Design review: a nanobody against the lipoate protein ligase C-terminal domain-containing protein of Pseudoramibacter alactolyticus

The target is the lipoate protein ligase C-terminal domain-containing protein from Pseudoramibacter alactolyticus, possibly one domain of it.

Target sequence: MGPFKKFLGGNGFTRSEPTVEELAGIARLKKEKYDRWEWNFGKSPKFEFQQKKYWDGGILEVRLNVENGFLKDLHFYGDFLSTKPVSEVSAQLIGIPYKRQACEARFEPLDIPAYFGTISKKEILQTMFE

Starting nanobody sequence: EVQLVESGGGLVQAGGSLRLSCAASGFTVSNHNMYWYRQAPGKEREWVAAILSSGATFYADSVKGRFTISRDNSKNTVYLQMNSLKPEDTAVYYCNVLIEPSDDRIGNYWGQGTQVTVSS

Folding the sequences together gives this model.
């Protein structure tokens, strides 16, 4: 969306594929952020986390960015079947503390099967934090 | 004490509009992400909209273009303007906030809800 320009999926499809040029731009931004974070002693720590796990319900990949302990960006990818777009899950999680308890609180009202098929809440949390 | 009180629900014909209010106390609305959820009888509660502390807004696909979340910081109140209402928007609407009162604890607070009924 736009915006942020640059991230979020839609439509029962669980993934947006960036172009080659977008991938190159993302890599440059990661390096610039990492280099500045190291230089600044983590006074405003930023980090990225990417993990892909194979569950009985399918592949789940999580890519997220954290700033000052809060989720700044979050994307889910995989081959699980969705009837609602996983970007709605991301929208509910953007801006909360990057803590298991906070994510669990957002998952409480969530119809997990509609977004993630047979991948469970526990498995999603494991992919995000372990 | 954190409290959320929703109001503004009612009966409206399809195509009509309503504005819901969520009056908050015990915290400053502009410092937190605020959320609207809804629950129709016999269904799971579902997310509708969010306004982040930054002012950024997000909407469920089912309501995009029809609903607008906003806030008035002087009244410590969040609003949901609902236009072009459809019978499937019939639900109890809940306001919600997640607050971290300490590093070890997350508080998840819900209002009592306000009923919206859209007749065909």
């Amino acid at each position: 969306m736009g915006p942020f320009k640059k991230f979020l999926g839609g439509n029962g499809f669980t993934r947006s594929e960036p172009t080659v040029e977008e991938l190159a731009g993302i890599a440059r931004l990661k390096k610039e952020k990492y280099d500045r974070w190291e230089w600044n002693f983590g006074k405003s720590p930023k980090f990225e986390f990417q993990q892909k796990k194979y569950w009985d319900g399918g592949i789940l990949e999580v890519r997220l960015n954290v700033e000052n302990g809060f989720l700044k960006d979050l994307h889910f990818y995989g081959d699980f079947l969705s009837t609602k777009p996983v970007s709605e899950v991301s929208a509910q999680l953007i801006g909360i503390p990057y803590k298991r308890q906070a994510c669990e609180a957002r998952f409480e009202p969530l119809d997990i099967p509609a977004y993630f098929g047979t991948i469970s809440k526990k498995e999603i949390l494991q992919t995000m934090f372990e | 004490e954190v409290q959320l009180v929703e109001s503004g629900g009612g009966l409206v014909q399809a195509g009509g509009s309503l504005r819901l209010s969520c009056a908050a106390s015990g915290f400053t609305v502009s410092n937190h992400n605020m959320y609207w959820y809804r629950q129709a009888p016999g269904k799971e509660r579902e997310w509708v909209a969010a306004i982040l502390s930054s002012g950024a807004t997000f909407y469920a696909d089912s309501v995009k273009g029809r609903f607008t979340i906003s806030r008035d910081n002087s009244k410590n109140t969040v609003y949901l303007q609902m236009n072009s209402l459809k019978p499937e928007d019939t639900a109890v609407y809940y306001c919600n906030v997640l607050i971290e009162p300490s590093d070890d604890r997350i508080g998840n607070y819900w209002g009592q809800g306000t009923q919206v009924t859209v007749s065909s």

Every structure and binding effect described here was computed, not measured, so experiments might show something different. Residues are numbered sequentially along each chain, not by an antibody scheme.

The first mutant combined A56R + R105D. Ala56, in the binder's CDR2, met nothing on the target consistently, while Arg105, in CDR3, only grazed the target's Gln101. A56R + R105D — predicted effect: favorable for binding, by a plain margin, so both swaps were carried forward. The new Arg56 still found no lasting partner, and Asp105 touched Gln101 as lightly as Arg105 had. The contacts therefore don't explain the gain. An acid may simply suit a loop working near the target's Lys99 better than a base does, but that is an inference.

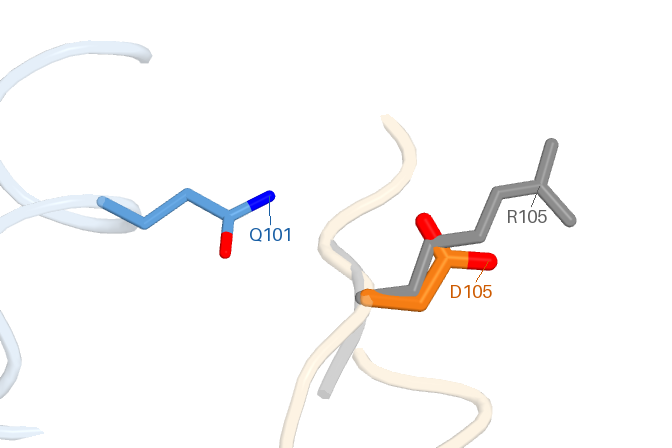
Close-up of R105D, with the old side chain in gray, the new one in orange and the target's Gln101 in blue. Dashes in these pictures mark polar contacts in a single prediction; only those that persist from model to model count as bonds in the text.

The next mutant joined S53A + F58A, both in CDR2. Ser53 had no settled contact with the target, and Phe58 lay against the target's Ala91. Basically, S53A + F58A was predicted to push binding nowhere, and the current lead stayed as it was. Ala58 kept only a faint touch on Ala91, and the binder's Asn33 lost its hydrogen bond to the backbone of the target's Gly95. Since removing the large ring cost so little overall, Phe58 was probably not a major source of predicted affinity.

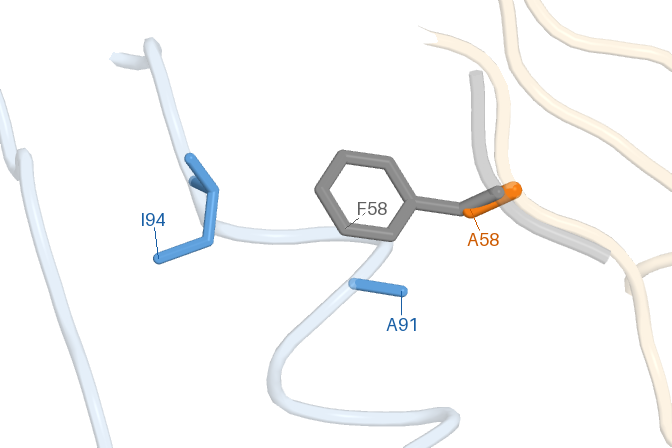
Close-up of F58A, showing the target's Ala91 and Ile94.

N96Y + D103E changed two CDR3 residues. Asn96 hydrogen-bonded to the target's Arg106, and the backbone of Asp103 hydrogen-bonded to Lys99. The N96Y + D103E variant's predicted affinity sank far below the current lead's, and neither swap was kept. The model gave no placement trustworthy enough to read new contacts from. One likely problem is size: Tyr is much bulkier than the Asn that had fitted beside Arg106. The two swaps were not separated, however, so the blame can't be assigned.

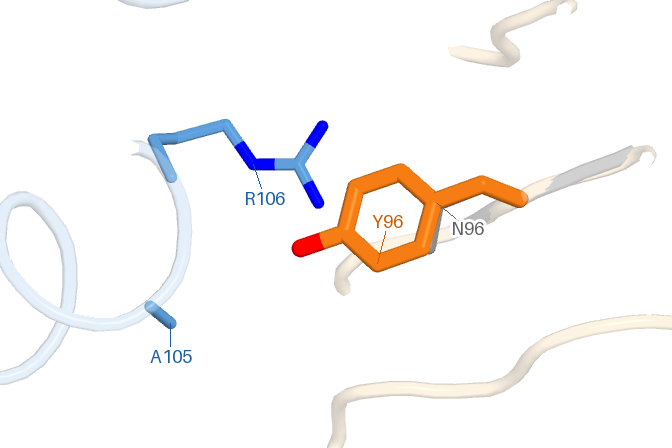
Close-up of N96Y, with the variant laid onto the earlier design's pose and the target's Ala105 and Arg106 shown.

L98Q + E100K also fell in CDR3. Leu98 rested against the target's Ile96 and Ala102, a small greasy patch, and Glu100 formed a salt bridge with Lys99. Were the binder to take on L98Q + E100K, the predicted result would be a large loss of binding, so the current lead remained. The binder settled in a different pose, where Gln98 skimmed Ser82, Pro85 and Val86 while Lys100 paired with the target's Glu61 and leaned on Tyr77. Lys at 100 would have faced Lys99 with like charge in the old pose, which may be why that arrangement was abandoned.

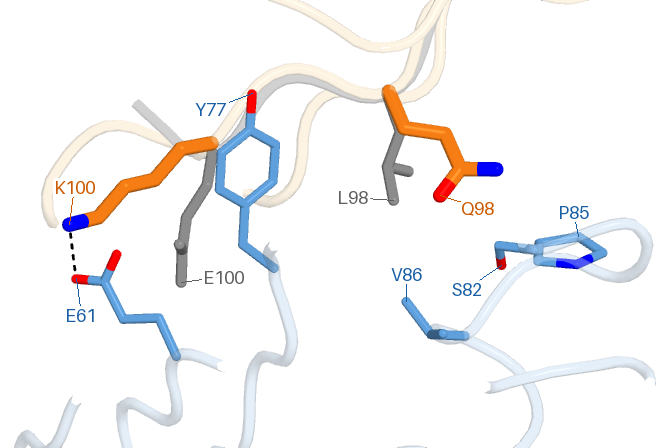
Close-up of E100K and L98Q, with the target's Glu61, Tyr77, Ser82, Pro85 and Val86.

Y35F + E100I + D104G reached into CDR1 as well as CDR3. Tyr35 hydrogen-bonded to the backbone of the target's Gln92 and lay against Gln92 and Arg106; Glu100 held its salt bridge with Lys99; Asp104 brushed Gln101. Y35F + E100I + D104G — predicted effect: strongly unfavorable for binding, and none of it was carried forward. No reliable pose emerged. Phe keeps the ring of Tyr but lacks its hydroxyl, and Ile cannot form a salt bridge, so two polar links were probably lost at once.

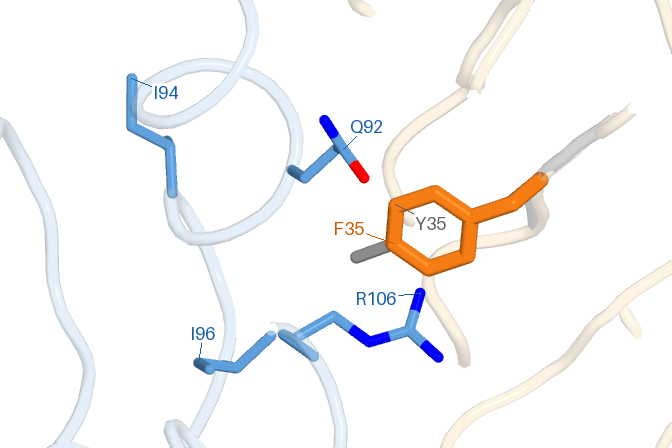
Close-up of Y35F on the earlier design's pose, with the target's Gln92, Ile94, Ile96 and Arg106.

L98F + I106V + N108V altered three CDR3 side chains. Leu98 sat on Ile96 and Ala102, Ile106 covered Gln101 and Ala102, and Asn108 hydrogen-bonded to Arg106 and to the backbone of Ala105. Basically, L98F + I106V + N108V was predicted to push binding sharply downward, leaving the current lead in place. The interface could not be modelled dependably. Val at 108 cannot make the side-chain hydrogen bonds of Asn, which is one plausible cost; the changes of size at 98 and 106 may have added others.

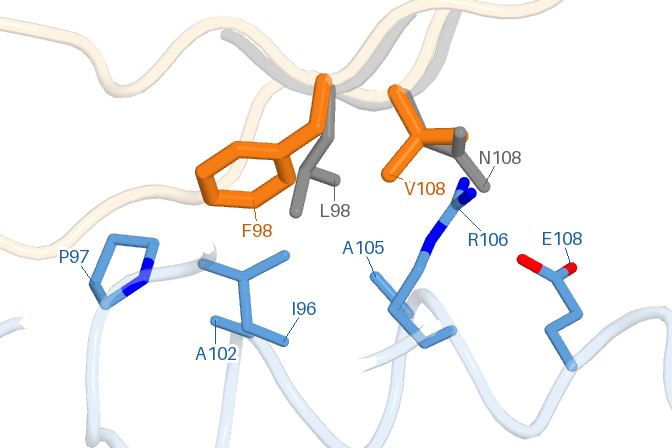
Close-up of L98F and N108V, with the target's Ile96, Pro97, Ala102, Ala105, Arg106 and Glu108.

S53A + F58K + P101L returned to CDR2 and added a CDR3 swap. Ser53 and Pro101 had no steady partners on the target, and Phe58 covered Ala91. The S53A + F58K + P101L variant's predicted affinity rose plainly above the current lead's, and all three swaps were carried forward. Lys58 still covered Ala91, while Ala53 and Leu101 made no lasting contact. Elsewhere, Leu98 moved from Ile96 toward Ala105 and Arg106, keeping Ala102. Asn33 gave up its bond to Gly95, and Asn108 gave up its bond to the backbone of Ala105. Lys may do well at 58 because its long chain can cover Ala91 while its charge stays in water, though the gain belongs to the trio.

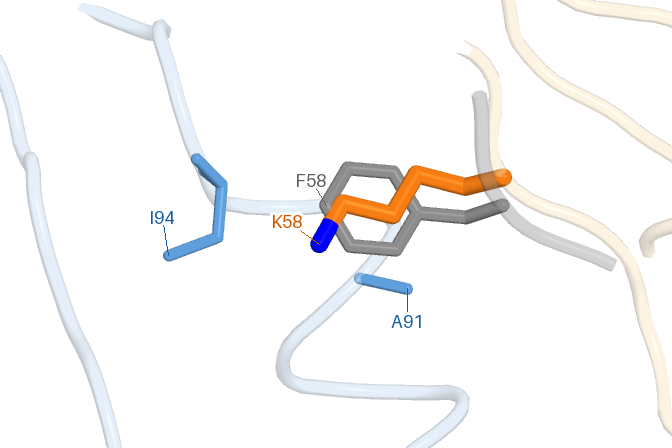
Close-up of F58K, with the target's Ala91 and Ile94.

Y35F + N96R + N108A was built on that new lead. Tyr35 still bonded to the backbone of Gln92 and lay against Gln92 and Arg106, Asn96 bonded to Arg106, and Asn108 now rested on Ala105. Were the binder to take on Y35F + N96R + N108A, the predicted result would be a severe loss of binding, and the current lead stood. No believable pose was found. Arg at 96 would set a positive charge against the target's Arg106, a likely source of repulsion, but its share of the loss is unknown.

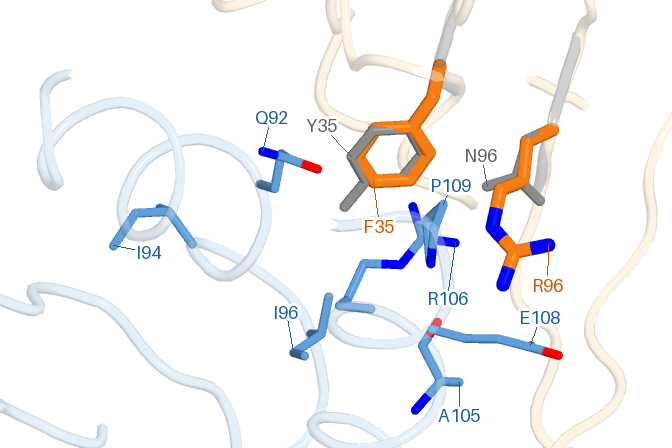
Close-up of Y35F and N96R on the earlier design's pose, with the target's Gln92, Ile94, Ile96, Ala105, Arg106, Glu108 and Pro109.

N33R + Y35K + D103N changed two CDR1 residues and one in CDR3. Asn33 hydrogen-bonded to the backbone of Ile94, Tyr35 held Gln92 and Arg106 as before, and the backbone of Asp103 bonded to Lys99. N33R + Y35K + D103N — predicted effect: heavily unfavorable for binding, so nothing was kept. The binder's position could not be settled. Lys at 35 loses the aromatic ring and brings a positive charge toward Arg106, which probably hurt.

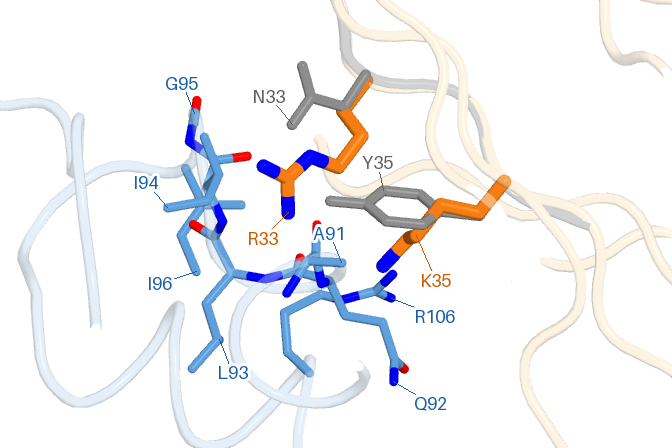
Close-up of N33R and Y35K on the earlier design's pose, with the target's Ala91, Gln92, Leu93, Ile94, Gly95, Ile96 and Arg106.

L52D + E100D paired a CDR2 swap with one in CDR3. Leu52 lightly touched Ile94; Glu100 rested on Pro97 and held the salt bridge with Lys99. Basically, L52D + E100D was predicted to push binding far downward, and the current lead was retained. Asp100 kept both contacts of Glu100, whereas Asp52 lost the touch on Ile94. That small change doesn't account for so large a drop. Placing a charge where a greasy residue had neighbored Ile94 may have contributed, but the shorter acid at 100 cannot be cleared.

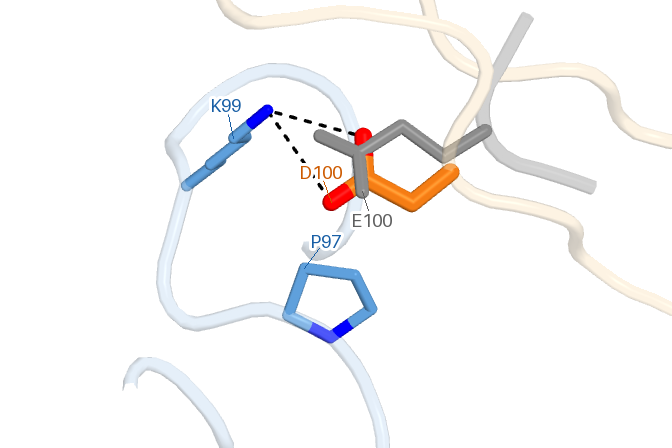
Close-up of E100D, with the target's Pro97 and Lys99.

N33W + Y35N + L98N changed two CDR1 residues and one in CDR3. Asn33 bonded to the backbone of Ile94, Tyr35 engaged Gln92 and Arg106, and Leu98 lay across Ala102, Ala105 and Arg106. The N33W + Y35N + L98N variant's predicted affinity dropped well below the current lead's, and the swaps were discarded. Again the modelled complex was too uncertain to read. Asn at 98 is polar where Leu had covered two alanines, a probable mismatch alongside the loss of the Tyr35 ring.

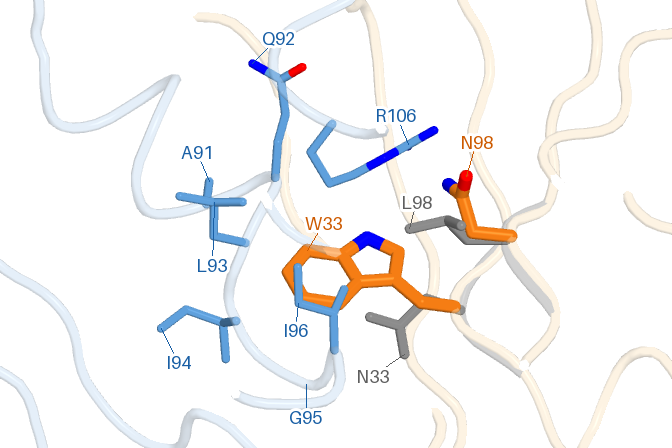
Close-up of N33W and L98N on the earlier design's pose, with the target's Ala91, Gln92, Leu93, Ile94, Gly95, Ile96 and Arg106.

N33Y + S102N + D105N left Tyr35 alone. Asn33 made its bond to the backbone of Ile94, Ser102 grazed Lys99, and Asp105 grazed Gln101. Were the binder to take on N33Y + S102N + D105N, the predicted result would be a large loss of binding, so the current lead did not change. No dependable contacts could be assigned. The bulk of Tyr at 33 is a reasonable suspect, as is the loss of negative charge at 105.

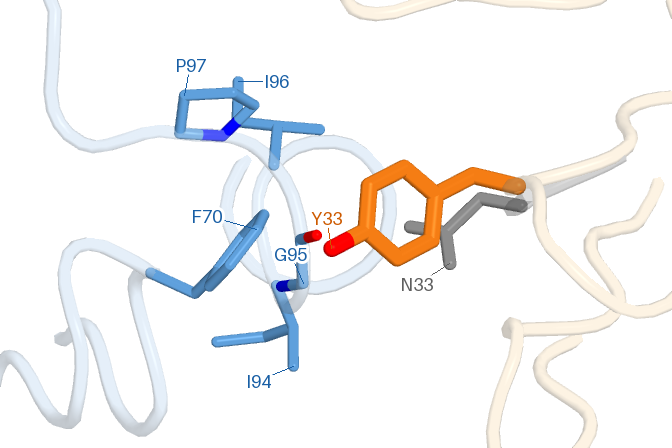
Close-up of N33Y on the earlier design's pose, with the target's Phe70, Ile94, Gly95, Ile96 and Pro97.

Y35F + L98Y + D105Q spanned CDR1 and CDR3. Tyr35 held Gln92 and Arg106, Leu98 covered Ala102, Ala105 and Arg106, and Asp105 skimmed Gln101. Y35F + L98Y + D105Q — predicted effect: very unfavorable for binding, and the current lead was kept. The model offered no firm pose. Phe35 lacks the hydroxyl of Tyr, and Tyr98 is larger and more polar than Leu; either could have hurt.

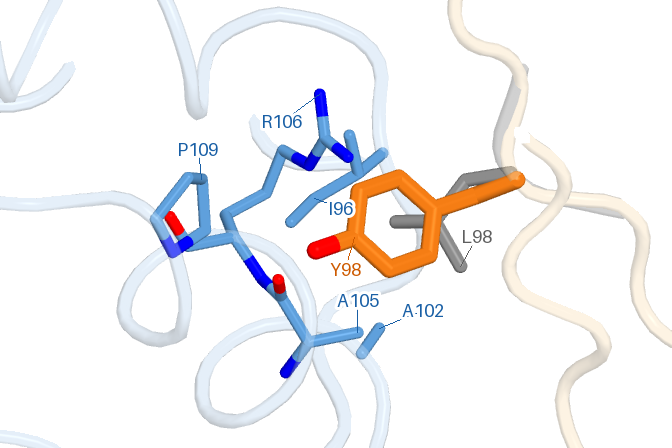
Close-up of L98Y on the earlier design's pose, with the target's Ile96, Ala102, Ala105, Arg106 and Pro109.

D103E + D105Y stayed within CDR3. The backbone of Asp103 bonded to Lys99, and Asp105 touched Gln101 lightly. Basically, D103E + D105Y was predicted to push binding downward, by a plain rather than a large margin, and neither swap was adopted. Glu103 kept the backbone bond and Tyr105 kept the light touch, so the contacts don't explain the decline. Losing the negative charge at 105 is one possible reason.

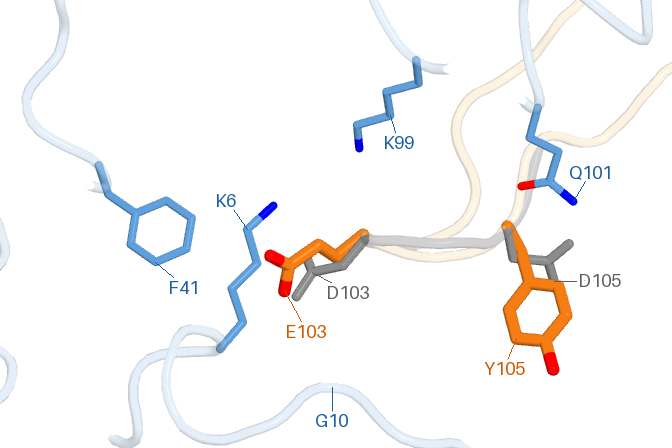
Close-up of D103E and D105Y, with the target's Lys6, Gly10, Phe41, Lys99 and Gln101.

Y35S + D104N + I106F again joined CDR1 to CDR3. Tyr35 had its usual hold on Gln92 and Arg106, the backbone of Asp104 bonded to Gln101, and Ile106 covered Gln101 and Ala102. The Y35S + D104N + I106F variant's predicted affinity fell far below the current lead's, which was left unchanged. Ser35 only brushed Arg106. Asn104 leaned on Gln101, and Phe106 spread over Pro97, Lys99, Gln101 and Ala102. The pose shifted, and the backbone bond from Asp103 to Lys99 disappeared. More contact at 106 did not rescue the design, perhaps because tiny Ser could not replace the ring of Tyr35.

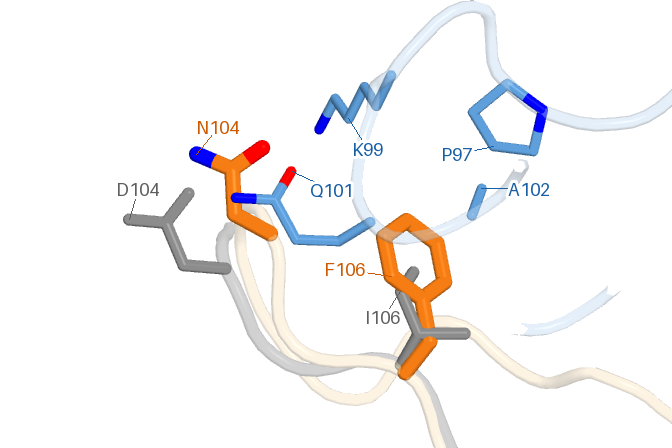
Close-up of I106F and D104N, with the target's Pro97, Lys99, Gln101 and Ala102.

E100K + I106M changed two CDR3 residues. Glu100 rested on Pro97 and paired with Lys99, and Ile106 covered Gln101 and Ala102. Were the binder to take on E100K + I106M, the predicted result would be a major loss of binding, and the current lead held. Lys100 merely grazed Lys99, while Met106 added Pro97 to the contacts of Ile106. Exchanging an attraction for like charges at 100 is the likeliest cause, though Met106 was not tested alone.

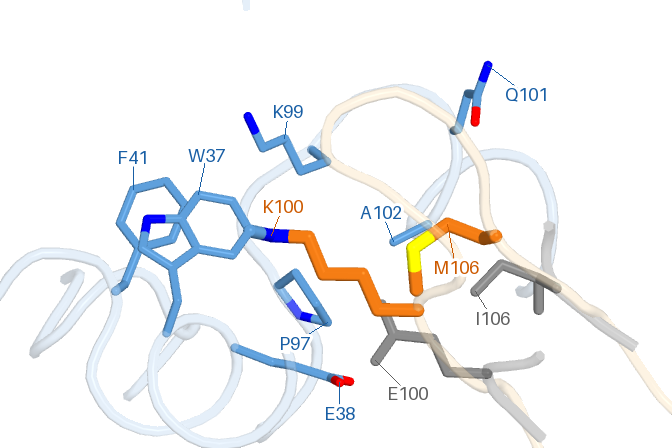
Close-up of E100K and I106M, with the target's Trp37, Glu38, Phe41, Pro97, Lys99, Gln101 and Ala102.

The overall best was therefore the mutant carrying S53A, A56R, F58K, P101L and R105D, predicted to bind far better than the starting design.

Best nanobody sequence: EVQLVESGGGLVQAGGSLRLSCAASGFTVSNHNMYWYRQAPGKEREWVAAILASGRTKYADSVKGRFTISRDNSKNTVYLQMNSLKPEDTAVYYCNVLIELSDDDIGNYWGQGTQVTVSS

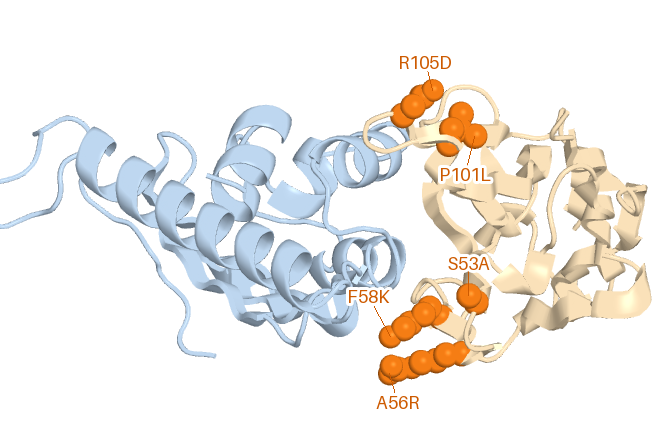
The whole final complex, with the target in pale blue, the binder in pale orange and the side chains that differ from the start as orange spheres.

For this target, the predictions favor keeping a polar and aromatic core and adjusting the residues around it. Tyr35 needs both its ring and its hydroxyl: Phe, Lys, Asn and Ser all appeared only in mutants with large predicted losses, though always beside other swaps. Asn33 and Asn96 look best left as small, polar residues, near Ile94 and Arg106 respectively; larger replacements fared badly, and a positive charge at 96 is especially hard to justify. Position 98 wants a medium-sized greasy side chain such as Leu over the target's alanines, since polar and aromatic versions came with heavy losses. Position 100 wants Glu to pair with Lys99; Lys is the choice to avoid, and even Asp was in a losing pair.

Ile106 is best kept, because Val, Phe and Met brought no gain in their combinations, and Asn108 is safer than Val or Ala. At 105, Asp is favored over Arg, Asn, Gln and Tyr, although no mutant isolated it. Position 58 is more forgiving: Ala was tolerated, and Lys arrived with a predicted gain. The framework residues Tyr37, Arg45, Glu46, Trp47 and Trp110 also carry contacts but were never varied, so their importance remains an assumption. Asp61, which sits close to the target's Glu88 with like charge, is likewise untested. Changing one position at a time would best settle the doubts left by these combined swaps.